Antibody variants against a Sistrurus fused toxin protein

The target is the fused toxin protein of Sistrurus catenatus edwardsii.

Target sequence: QDPPRFCSLPAETGECRGRIPRFYYNSASKQCEQFFYSGCGGNANNFETKDQCHYTCVEKPGVCPPRPQQQGQEGKNCENDWKCPGQQKCCRYRGKTECKDAVFEKFASTTRTPTSIGSTPVGSSVPT

Starting antibody Fv, numbered sequentially along each chain: VH: QVQLQESGPGLVKPSETLSLTCTVSGFSFGHSEDHWVRQAPGKGLEWLGVIDQNGNPHYNTPFTSRLTISVDTSKNQFSLKLSSVTAADTAVYYCARWSHSSLLHWGQGTLVTVSS VL: EIVLTQSPDFQSVTPKEKVTITCRASQSVGSSLHWYQQKPDQSPKLLIKHASTLQSGIPSRFSGSGSGTDFTLTINSLEAEDAATYYCQQDYYNPVTFGQGTKLEIK

Folding the sequences together gives this model.
């Protein structure tokens, strides 16, 4: 599965006069980086916080289980969450990587899981 | 204002390669991507693929083995080649430009019939 | 792949009536959902982008709403020239997908 298409868009400042700190996913560096947003226009690759950007474009939400749930699937290595199907995460156990179902425990207590936030970050609600 | 125009043969024989060119005129501000969409007679719209502004294509899964999308920036053109065609590939083919985060500009479409 | 399911497939409508067309996505597409009008032998025309933004030049009787998985296109007072097929389309994930279409006819 690929990340959302907008994660590949360039950061767009827009045509207003504001200078609002925001985050975007830089596909070259594979990291979320800061840019200054003008307050209007732009695109959806625009997040209020680095965590929002990270859990949308860098990795899937949730955490890896502390132990393998049963048997690993194929034992096939994965490079990152996006090499795993659906909502599975790429988890490392004893030097090997496997795709596993994410865990959403007390650390992810409801309000910290980005899956229900809707797909458009606040600062980029509609490109012009 | 951006304008797109498809061109290419309207009749292609089975097993041959369907080849179309889209010529783009006008200027687009911001990020843009160029898409191909087709529509079989009486049917809905089917997305074929895209080529981004860096020349990197992405194809719809059923077409990955037969479809090539390419760009010639010196001529403001992008093109489609679909190999090994059958009657099921008979459709109106549209080129479209994704700009301002939507498929805003569409060509008028060209009918391609695959027939012996 | 995101499947977009429109309802209804077909509707015959009297002028001046309000028409509502829905589009349901098989998983969230946020606000990356757009609506197109297509008349016979014409290319699709963008009506609404990003769920609710009216495209420049489109009559104000058209509006869109929704986010996530459930979206609605509304034509507030249908006119004869609105007879057409309407498609929703998402571009949140590759591949880009379209709904199956909703054909509107005038009684």
């Amino acid at each position: 599965q690929d990340p959302p298409r907008f994660c590949s868009l360039p950061a767009e400042t827009g045509e207003c006069r504001g200078r609002i700190p925001r985050f975007y996913y830089n596909s070259a560096s594979k990291q979320c980086e800061q840019f200054f947003y003008s307050g209007c226009g732009g695109n959806a690759n625009n997040f209020e916080t680095k965590d929002q950007c990270h859990y949308t474009c860098v990795e899937k939400p949730g955490v890896c289980p502390p132990r393998p749930q049963q048997q690993g699937q194929e034992g096939k290595n994965c490079e990152n969450d996006w090499k795993c199907p659906g909502q599975q995460k790429c988890c490392r156990y004893r030097g090997k990587t496997e795709c596993k179902d994410a865990v959403f425990e007390k650390f992810a207590s409801t309000t910290r899981t980005p899956t229900s936030i809707g797909s458009t970050p606040v600062g980029s609600s509609v490109p012009t | 204002q951006v304008q797109l125009q498809e061109s290419g043969p309207g009749l292609v024989k089975p097993s041959e390669t369907l080849s179309l060119t889209c010529t783009v005129s006008g200027f687009s501000f911001g990020h843009s991507e160029d898409h191909w969409v087709r529509q079989a007679p009486g049917k809905g719209l089917e997305w074929l693929g895209v080529i981004d502004q860096n020349g990197n294509p992405h194809y719809n899964t059923p077409f990955t083995s037969r479809l090539t999308i390419s760009v010639d920036t010196s001529k403001n053109q992008f093109s489609l080649k679909l190999s090994s065609v059958t009657a099921a590939d008979t459709a109106v083919y549209y080129c479209a430009r994704w700009s301002h985060s939507s498929l805003l500009h569409w060509g008028q479409g060209t009918l391609v019939t695959v027939s012996s | 792949e995101i499947v977009l399911t429109q309802s209804p497939d077909f509707q015959s409508v009297t002028p001046k009536e309000k028409v509502t067309i829905t589009c349901r996505a098989s998983q969230s597409v946020g606000s990356s959902l757009h609506w197109y009008q297509q008349k016979p032998d014409q290319s699709p025309k963008l009506l609404i982008k990003h769920a609710s933004t009216l495209q420049s030049g489109i009559p104000s009787r058209f509006s869109g709403s929704g986010s996530g998985t459930d979206f609605t296109l509304t034509i507030n007072s249908l006119e004869a020239e609105d007879a057409a097929t309407y498609y929703c389309q998402q571009d949140y994930y590759n591949p880009v997908t379209f709904g199956q279409g909703t054909k509107l006819e005038i009684k």

Every structure and outcome described here is a computational estimate rather than a measurement.

Heavy-chain His31 rests against target Leu9 and Pro10, while light-chain Ser31 and Ser32 have no consistent partner. Is predicted binding enhanced by heavy-chain H31S with light-chain S31N and S32F?

Prediction: Yes, it is enhanced, and this becomes the current lead. The antibody shifts, and heavy-chain Ser31 keeps target Pro10 while hydrogen-bonding to Glu12. Light-chain Asn31 hydrogen-bonds to target Thr120, and light-chain Phe32 meets target Phe6 and Ala44. Both polar bonds and buried nonpolar surface may contribute.

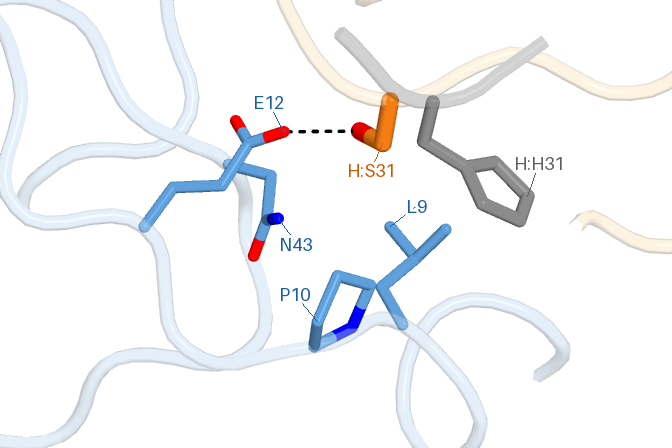
Heavy-chain H31S near target Leu9, Pro10 and Glu12, with the old side chain gray, the new one orange and target residues blue. Only one of the repeated predictions is pictured each time, with dashes for its possible hydrogen bonds; the text counts only contacts that most of the models share.

Heavy-chain Asp52 lacks a regular contact, heavy-chain Trp98 covers target Leu9, and light-chain Asn94 hydrogen-bonds to target Arg5. Does computed binding rise after heavy-chain D52Q and W98S with light-chain N94Y?

Prediction: No, it stays flat. In a shifted pose, Gln52 hydrogen-bonds to target Ser8 and Tyr94 retains target Arg5, but Ser98 loses target Leu9 and the bonds to Glu12 disappear. Gains and losses may cancel.

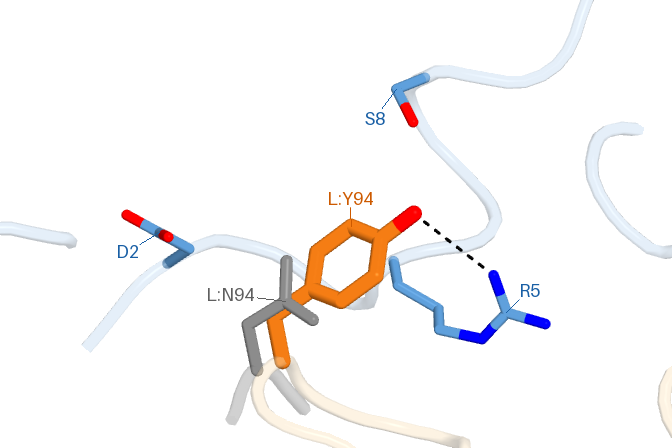
Light-chain N94Y with target Asp2, Arg5 and Ser8.

Light-chain Tyr93 lies along target Gln1, Pro3 and Pro4. Does modelled binding drop with Y93L?

Prediction: No, it holds steady. Leucine keeps only target Pro4 while contacts form elsewhere, suggesting that the aromatic ring is dispensable.

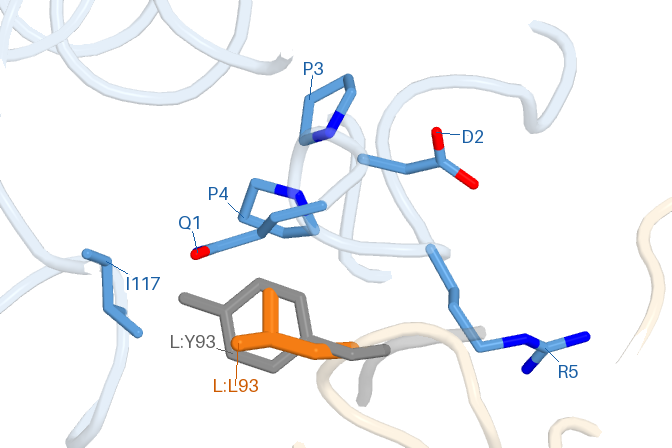
Light-chain Y93L with target Gln1, Pro3 and Pro4.

Light-chain Phe32 touches target Phe6 and Ala44. Is predicted binding enhanced by F32Q?

Prediction: No, it is essentially unaltered. Glutamine still reaches target Phe6. The antibody moves, and new heavy-chain hydrogen bonds to the target backbone at Ser8 and Gly42 may offset the lost contacts.

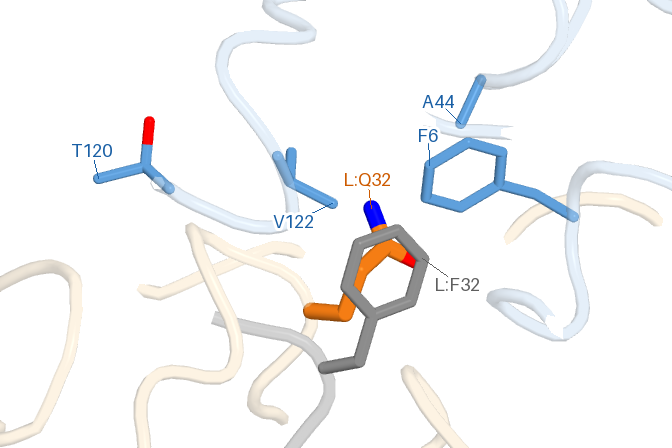
Light-chain F32Q with target Phe6 and Ala44.

Heavy-chain Asp52 still has no lasting partner. Does computed binding rise after D52Q alone?

Prediction: Yes, it rises, and the edit joins the current lead. The pose adjusts and Gln52 hydrogen-bonds to target Ser8, which the longer, neutral side chain probably reaches more easily. This benefit may have masked a cost from its two earlier companion edits.

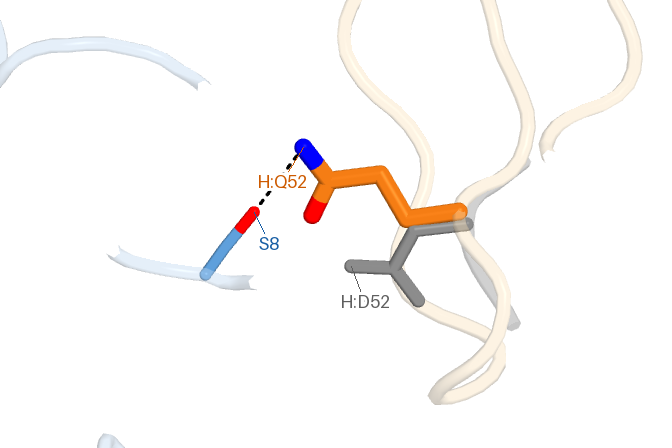
Heavy-chain D52Q with target Ser8.

Heavy-chain Gly30 only grazes target Glu12. Does modelled binding drop with G30S?

Prediction: No, it holds steady. Serine is just as peripheral, which may be why it matters little, although a shift brings the light chain against target Ser119 and Thr120.

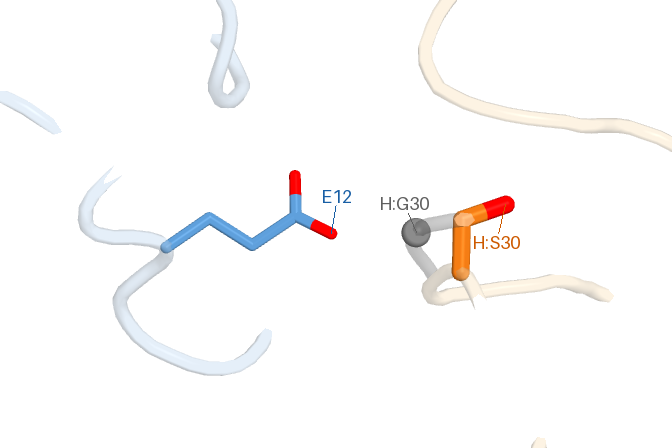
Heavy-chain G30S with target Glu12.

Heavy-chain Ser101 has no stable contact, light-chain Gln27 brushes target Gln1, and light-chain Tyr93 hydrogen-bonds to target Gln1 while covering Pro3 and Pro4. Is predicted binding enhanced by heavy-chain S101Q with light-chain Q27Y and Y93I?

Prediction: No, it is essentially unaltered. Gln101 hydrogen-bonds to the backbone of target Gly42 and Tyr27 to target Gln87, but Ile93 only skims the target's first residues. The variant seems to trade one set of contacts for another.

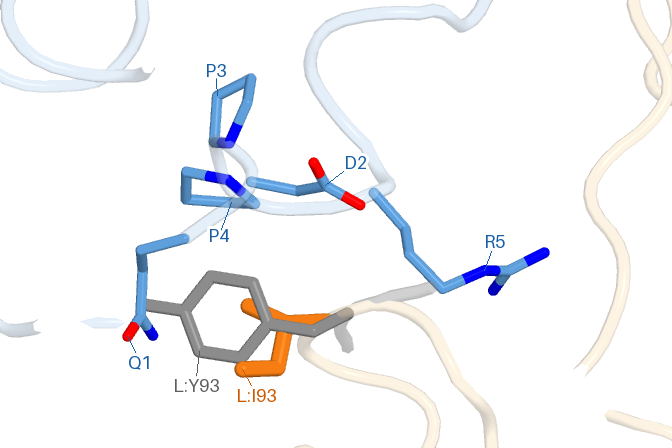
Light-chain Y93I with target Gln1 through Arg5.

Heavy-chain Ser31 contacts target Pro10 and Glu12. Heavy-chain Glu33 forms a salt bridge with target Arg5, which heavy-chain Val50 scarcely reaches. Does computed binding rise after S31V, E33W and V50E?

Prediction: Yes, it rises, and all three edits enter the current lead. Glu50 takes over the salt bridge, Trp33 spreads across target Arg5, Ser8 and Leu9, and Val31 sits against target Leu9 and Pro10. Heavy-chain Gln52 loses its hydrogen bond. Relocating the acid plausibly preserves the charge pair while freeing position 33 for a large ring, though no edit is isolated.

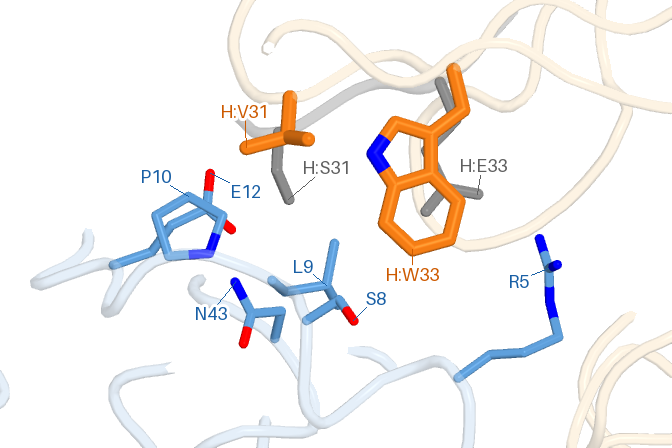
Heavy-chain S31V and E33W with target Arg5, Ser8, Leu9 and Pro10.

Heavy-chain Val31 and Trp33 now cover the patch around target Leu9, and heavy-chain Glu50 pairs with target Arg5. Does modelled binding drop with V31N, W33E and E50V?

Prediction: Yes, it drops. The pose shifts, Glu33 resumes the salt bridge, Val50 disengages, and Asn31 touches target Pro10 and hydrogen-bonds to Glu12. Neither position 31 nor 33 covers target Leu9 now, and the added polar bonds apparently fail to compensate.

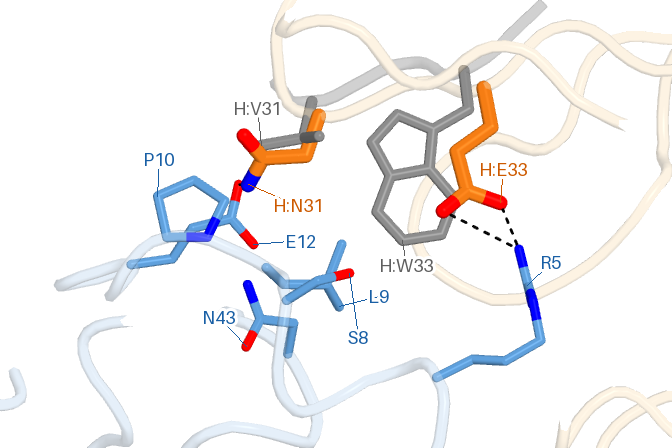
Heavy-chain V31N and W33E with target Arg5, Leu9, Pro10 and Glu12.

Light-chain Asn31 makes only glancing contact with target Ser124. Is predicted binding enhanced by N31T?

Prediction: No, it is essentially unaltered. Threonine merely brushes target Thr120 and Val126, suggesting that this position contributes little.

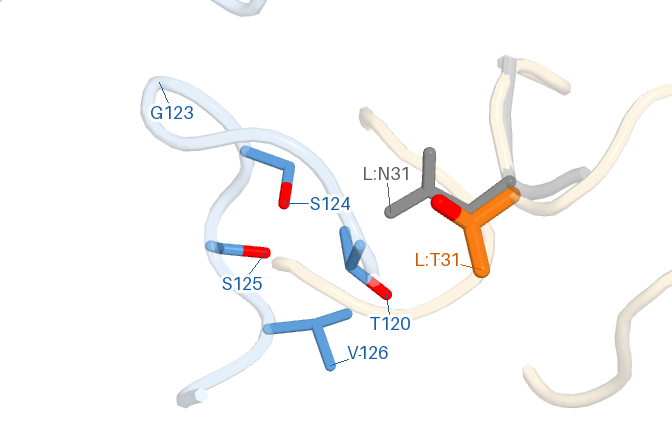
Light-chain N31T with target Thr120, Ser124 and Val126.

Light-chain Phe32 still rests against target Phe6 and Ala44. Does computed binding rise after F32Y?

Prediction: No, it falls. Tyrosine keeps target Phe6 and loses Ala44, but so did the tolerated glutamine. Perhaps a hydroxyl on a rigid ring is harder to accommodate: the antibody shifts, giving up contacts with target Asp2, Ser8 and Leu9 while gaining others.

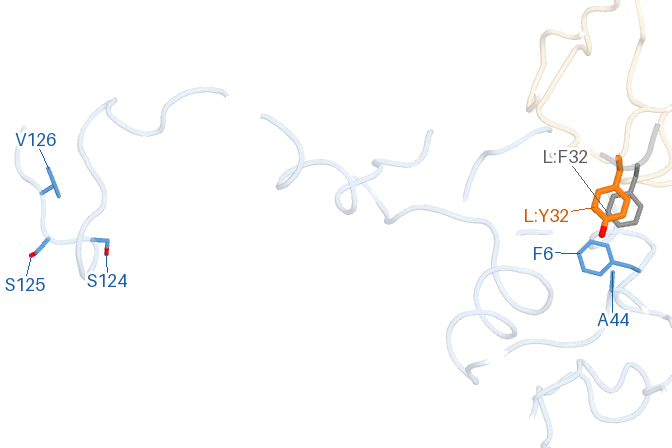
Light-chain F32Y with target Phe6 and Ala44.

Light-chain Asn31 remains just within reach of target Ser124. Does modelled binding drop with N31S?

Prediction: No, it holds steady. Serine hydrogen-bonds to the backbone of target Thr128, and other antibody residues also meet the target's tail, apparently to little effect.

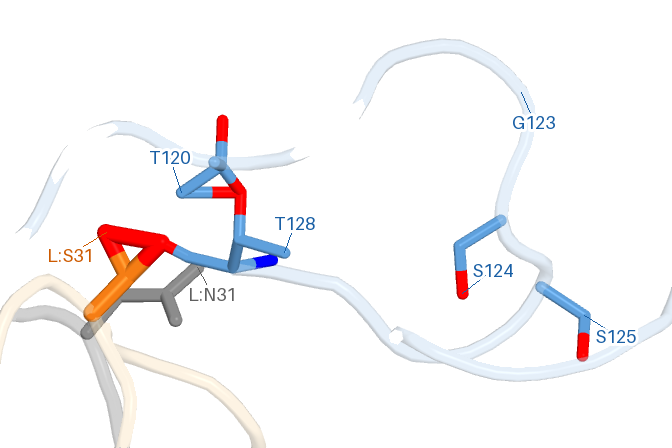
Light-chain N31S with target Ser124 and Thr128.

Heavy-chain Glu50 pairs with target Arg5, light-chain Tyr93 lines target Gln1, Pro3 and Pro4, and light-chain Asn94 hydrogen-bonds to target Asp2 and Arg5. Is predicted binding enhanced by heavy-chain E50V with light-chain Y93S and N94S?

Prediction: No, it is greatly diminished. The antibody cannot be placed reliably, so its new contacts are unknown. Replacing two partners of target Arg5 without supplying another acid is a plausible cause.

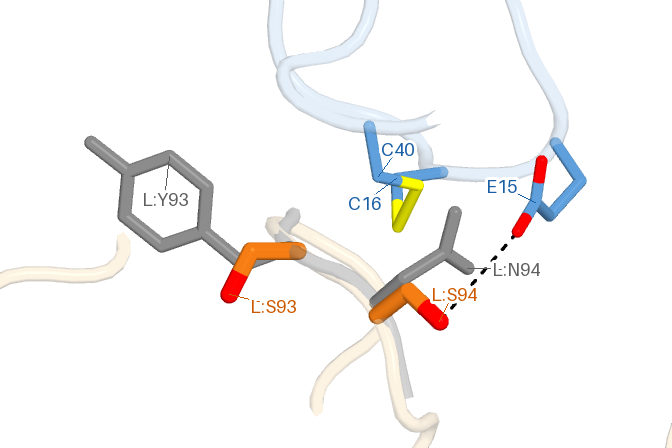
Light-chain Y93S and N94S, with the old antibody overlaid on the new pose near target Glu15, Cys16 and Cys40.

Heavy-chain Trp33 covers target Arg5, Ser8 and Leu9, heavy-chain Glu50 supplies the salt bridge, and heavy-chain Pro57 has no regular partner. Does computed binding rise after W33E, E50V and P57T?

Prediction: No, it stays flat. In a shifted pose, Glu33 pairs with target Arg5, while Val50 and Thr57 make no lasting contact. The same edits at 33 and 50 fared worse alongside heavy-chain V31N, so keeping valine or adding Thr57 may help. The contacts do not settle this, since Val31 also loses target Leu9.

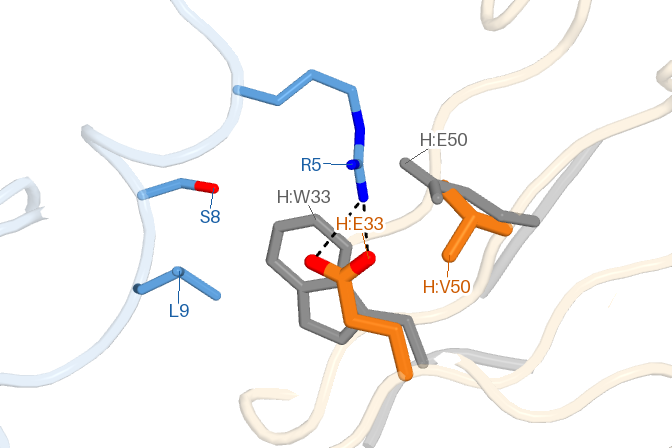
Heavy-chain W33E and E50V with target Arg5, Ser8 and Leu9.

On the heavy chain, Glu50 pairs with target Arg5, Trp98 leans on target Leu9, and Leu104 has no consistent contact. Does modelled binding drop with E50V, W98S and L104Y?

Prediction: Yes, it drops sharply, and the complex is too uncertain to assign contacts. Neither heavy-chain position 33 nor 50 offers an acid to target Arg5, as in the other steep decline. That is a likely cause, though the other two edits may contribute.

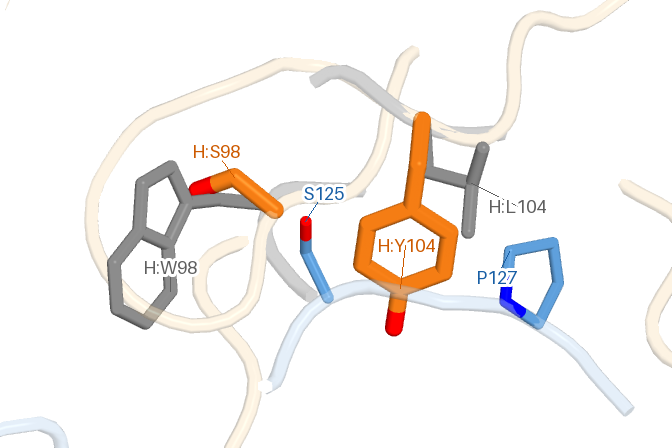
Heavy-chain L104Y and W98S, with the old antibody overlaid on the new pose near target Ser125 and Pro127.

The best design overall carries heavy-chain H31V, E33W, V50E and D52Q with light-chain S31N and S32F. It is predicted to bind far better than the start, with moderate confidence in the modelled interface.

Final sequence: VH: QVQLQESGPGLVKPSETLSLTCTVSGFSFGVSWDHWVRQAPGKGLEWLGEIQQNGNPHYNTPFTSRLTISVDTSKNQFSLKLSSVTAADTAVYYCARWSHSSLLHWGQGTLVTVSS VL: EIVLTQSPDFQSVTPKEKVTITCRASQSVGNFLHWYQQKPDQSPKLLIKHASTLQSGIPSRFSGSGSGTDFTLTINSLEAEDAATYYCQQDYYNPVTFGQGTKLEIK

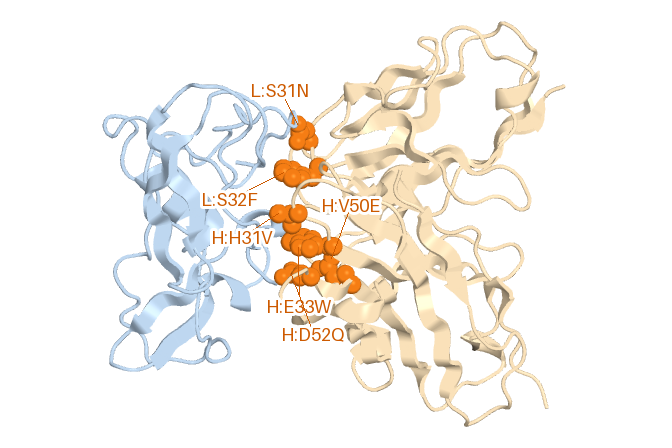
The final complex, with the target pale blue, the antibody pale orange and side chains that differ from the start as orange spheres.

What does this target want from a binder? The predictions favor surrounding target Arg5 with a glutamate from heavy-chain position 50 or 33, hydrogen bonds from light-chain Asn94 and the backbones of light-chain Asp91 and Tyr92, and nonpolar contact from light-chain Val96. The leading combination places the acid at 50, covers the patch around target Leu9 with hydrophobic heavy-chain Val31, Trp33 and Trp98, and has glutamine rather than aspartate at heavy-chain 52. Light-chain Phe32 suits target Phe6, with glutamine tolerated in an earlier lead.

Heavy-chain 30 and light-chain 31 and 93 accept the single edits tried, and extra contacts with the target's tail bring no clear gain. The predictions argue against tyrosine at light-chain 32 and, most strongly, against combinations that leave target Arg5 without an acidic partner while stripping neighboring contacts.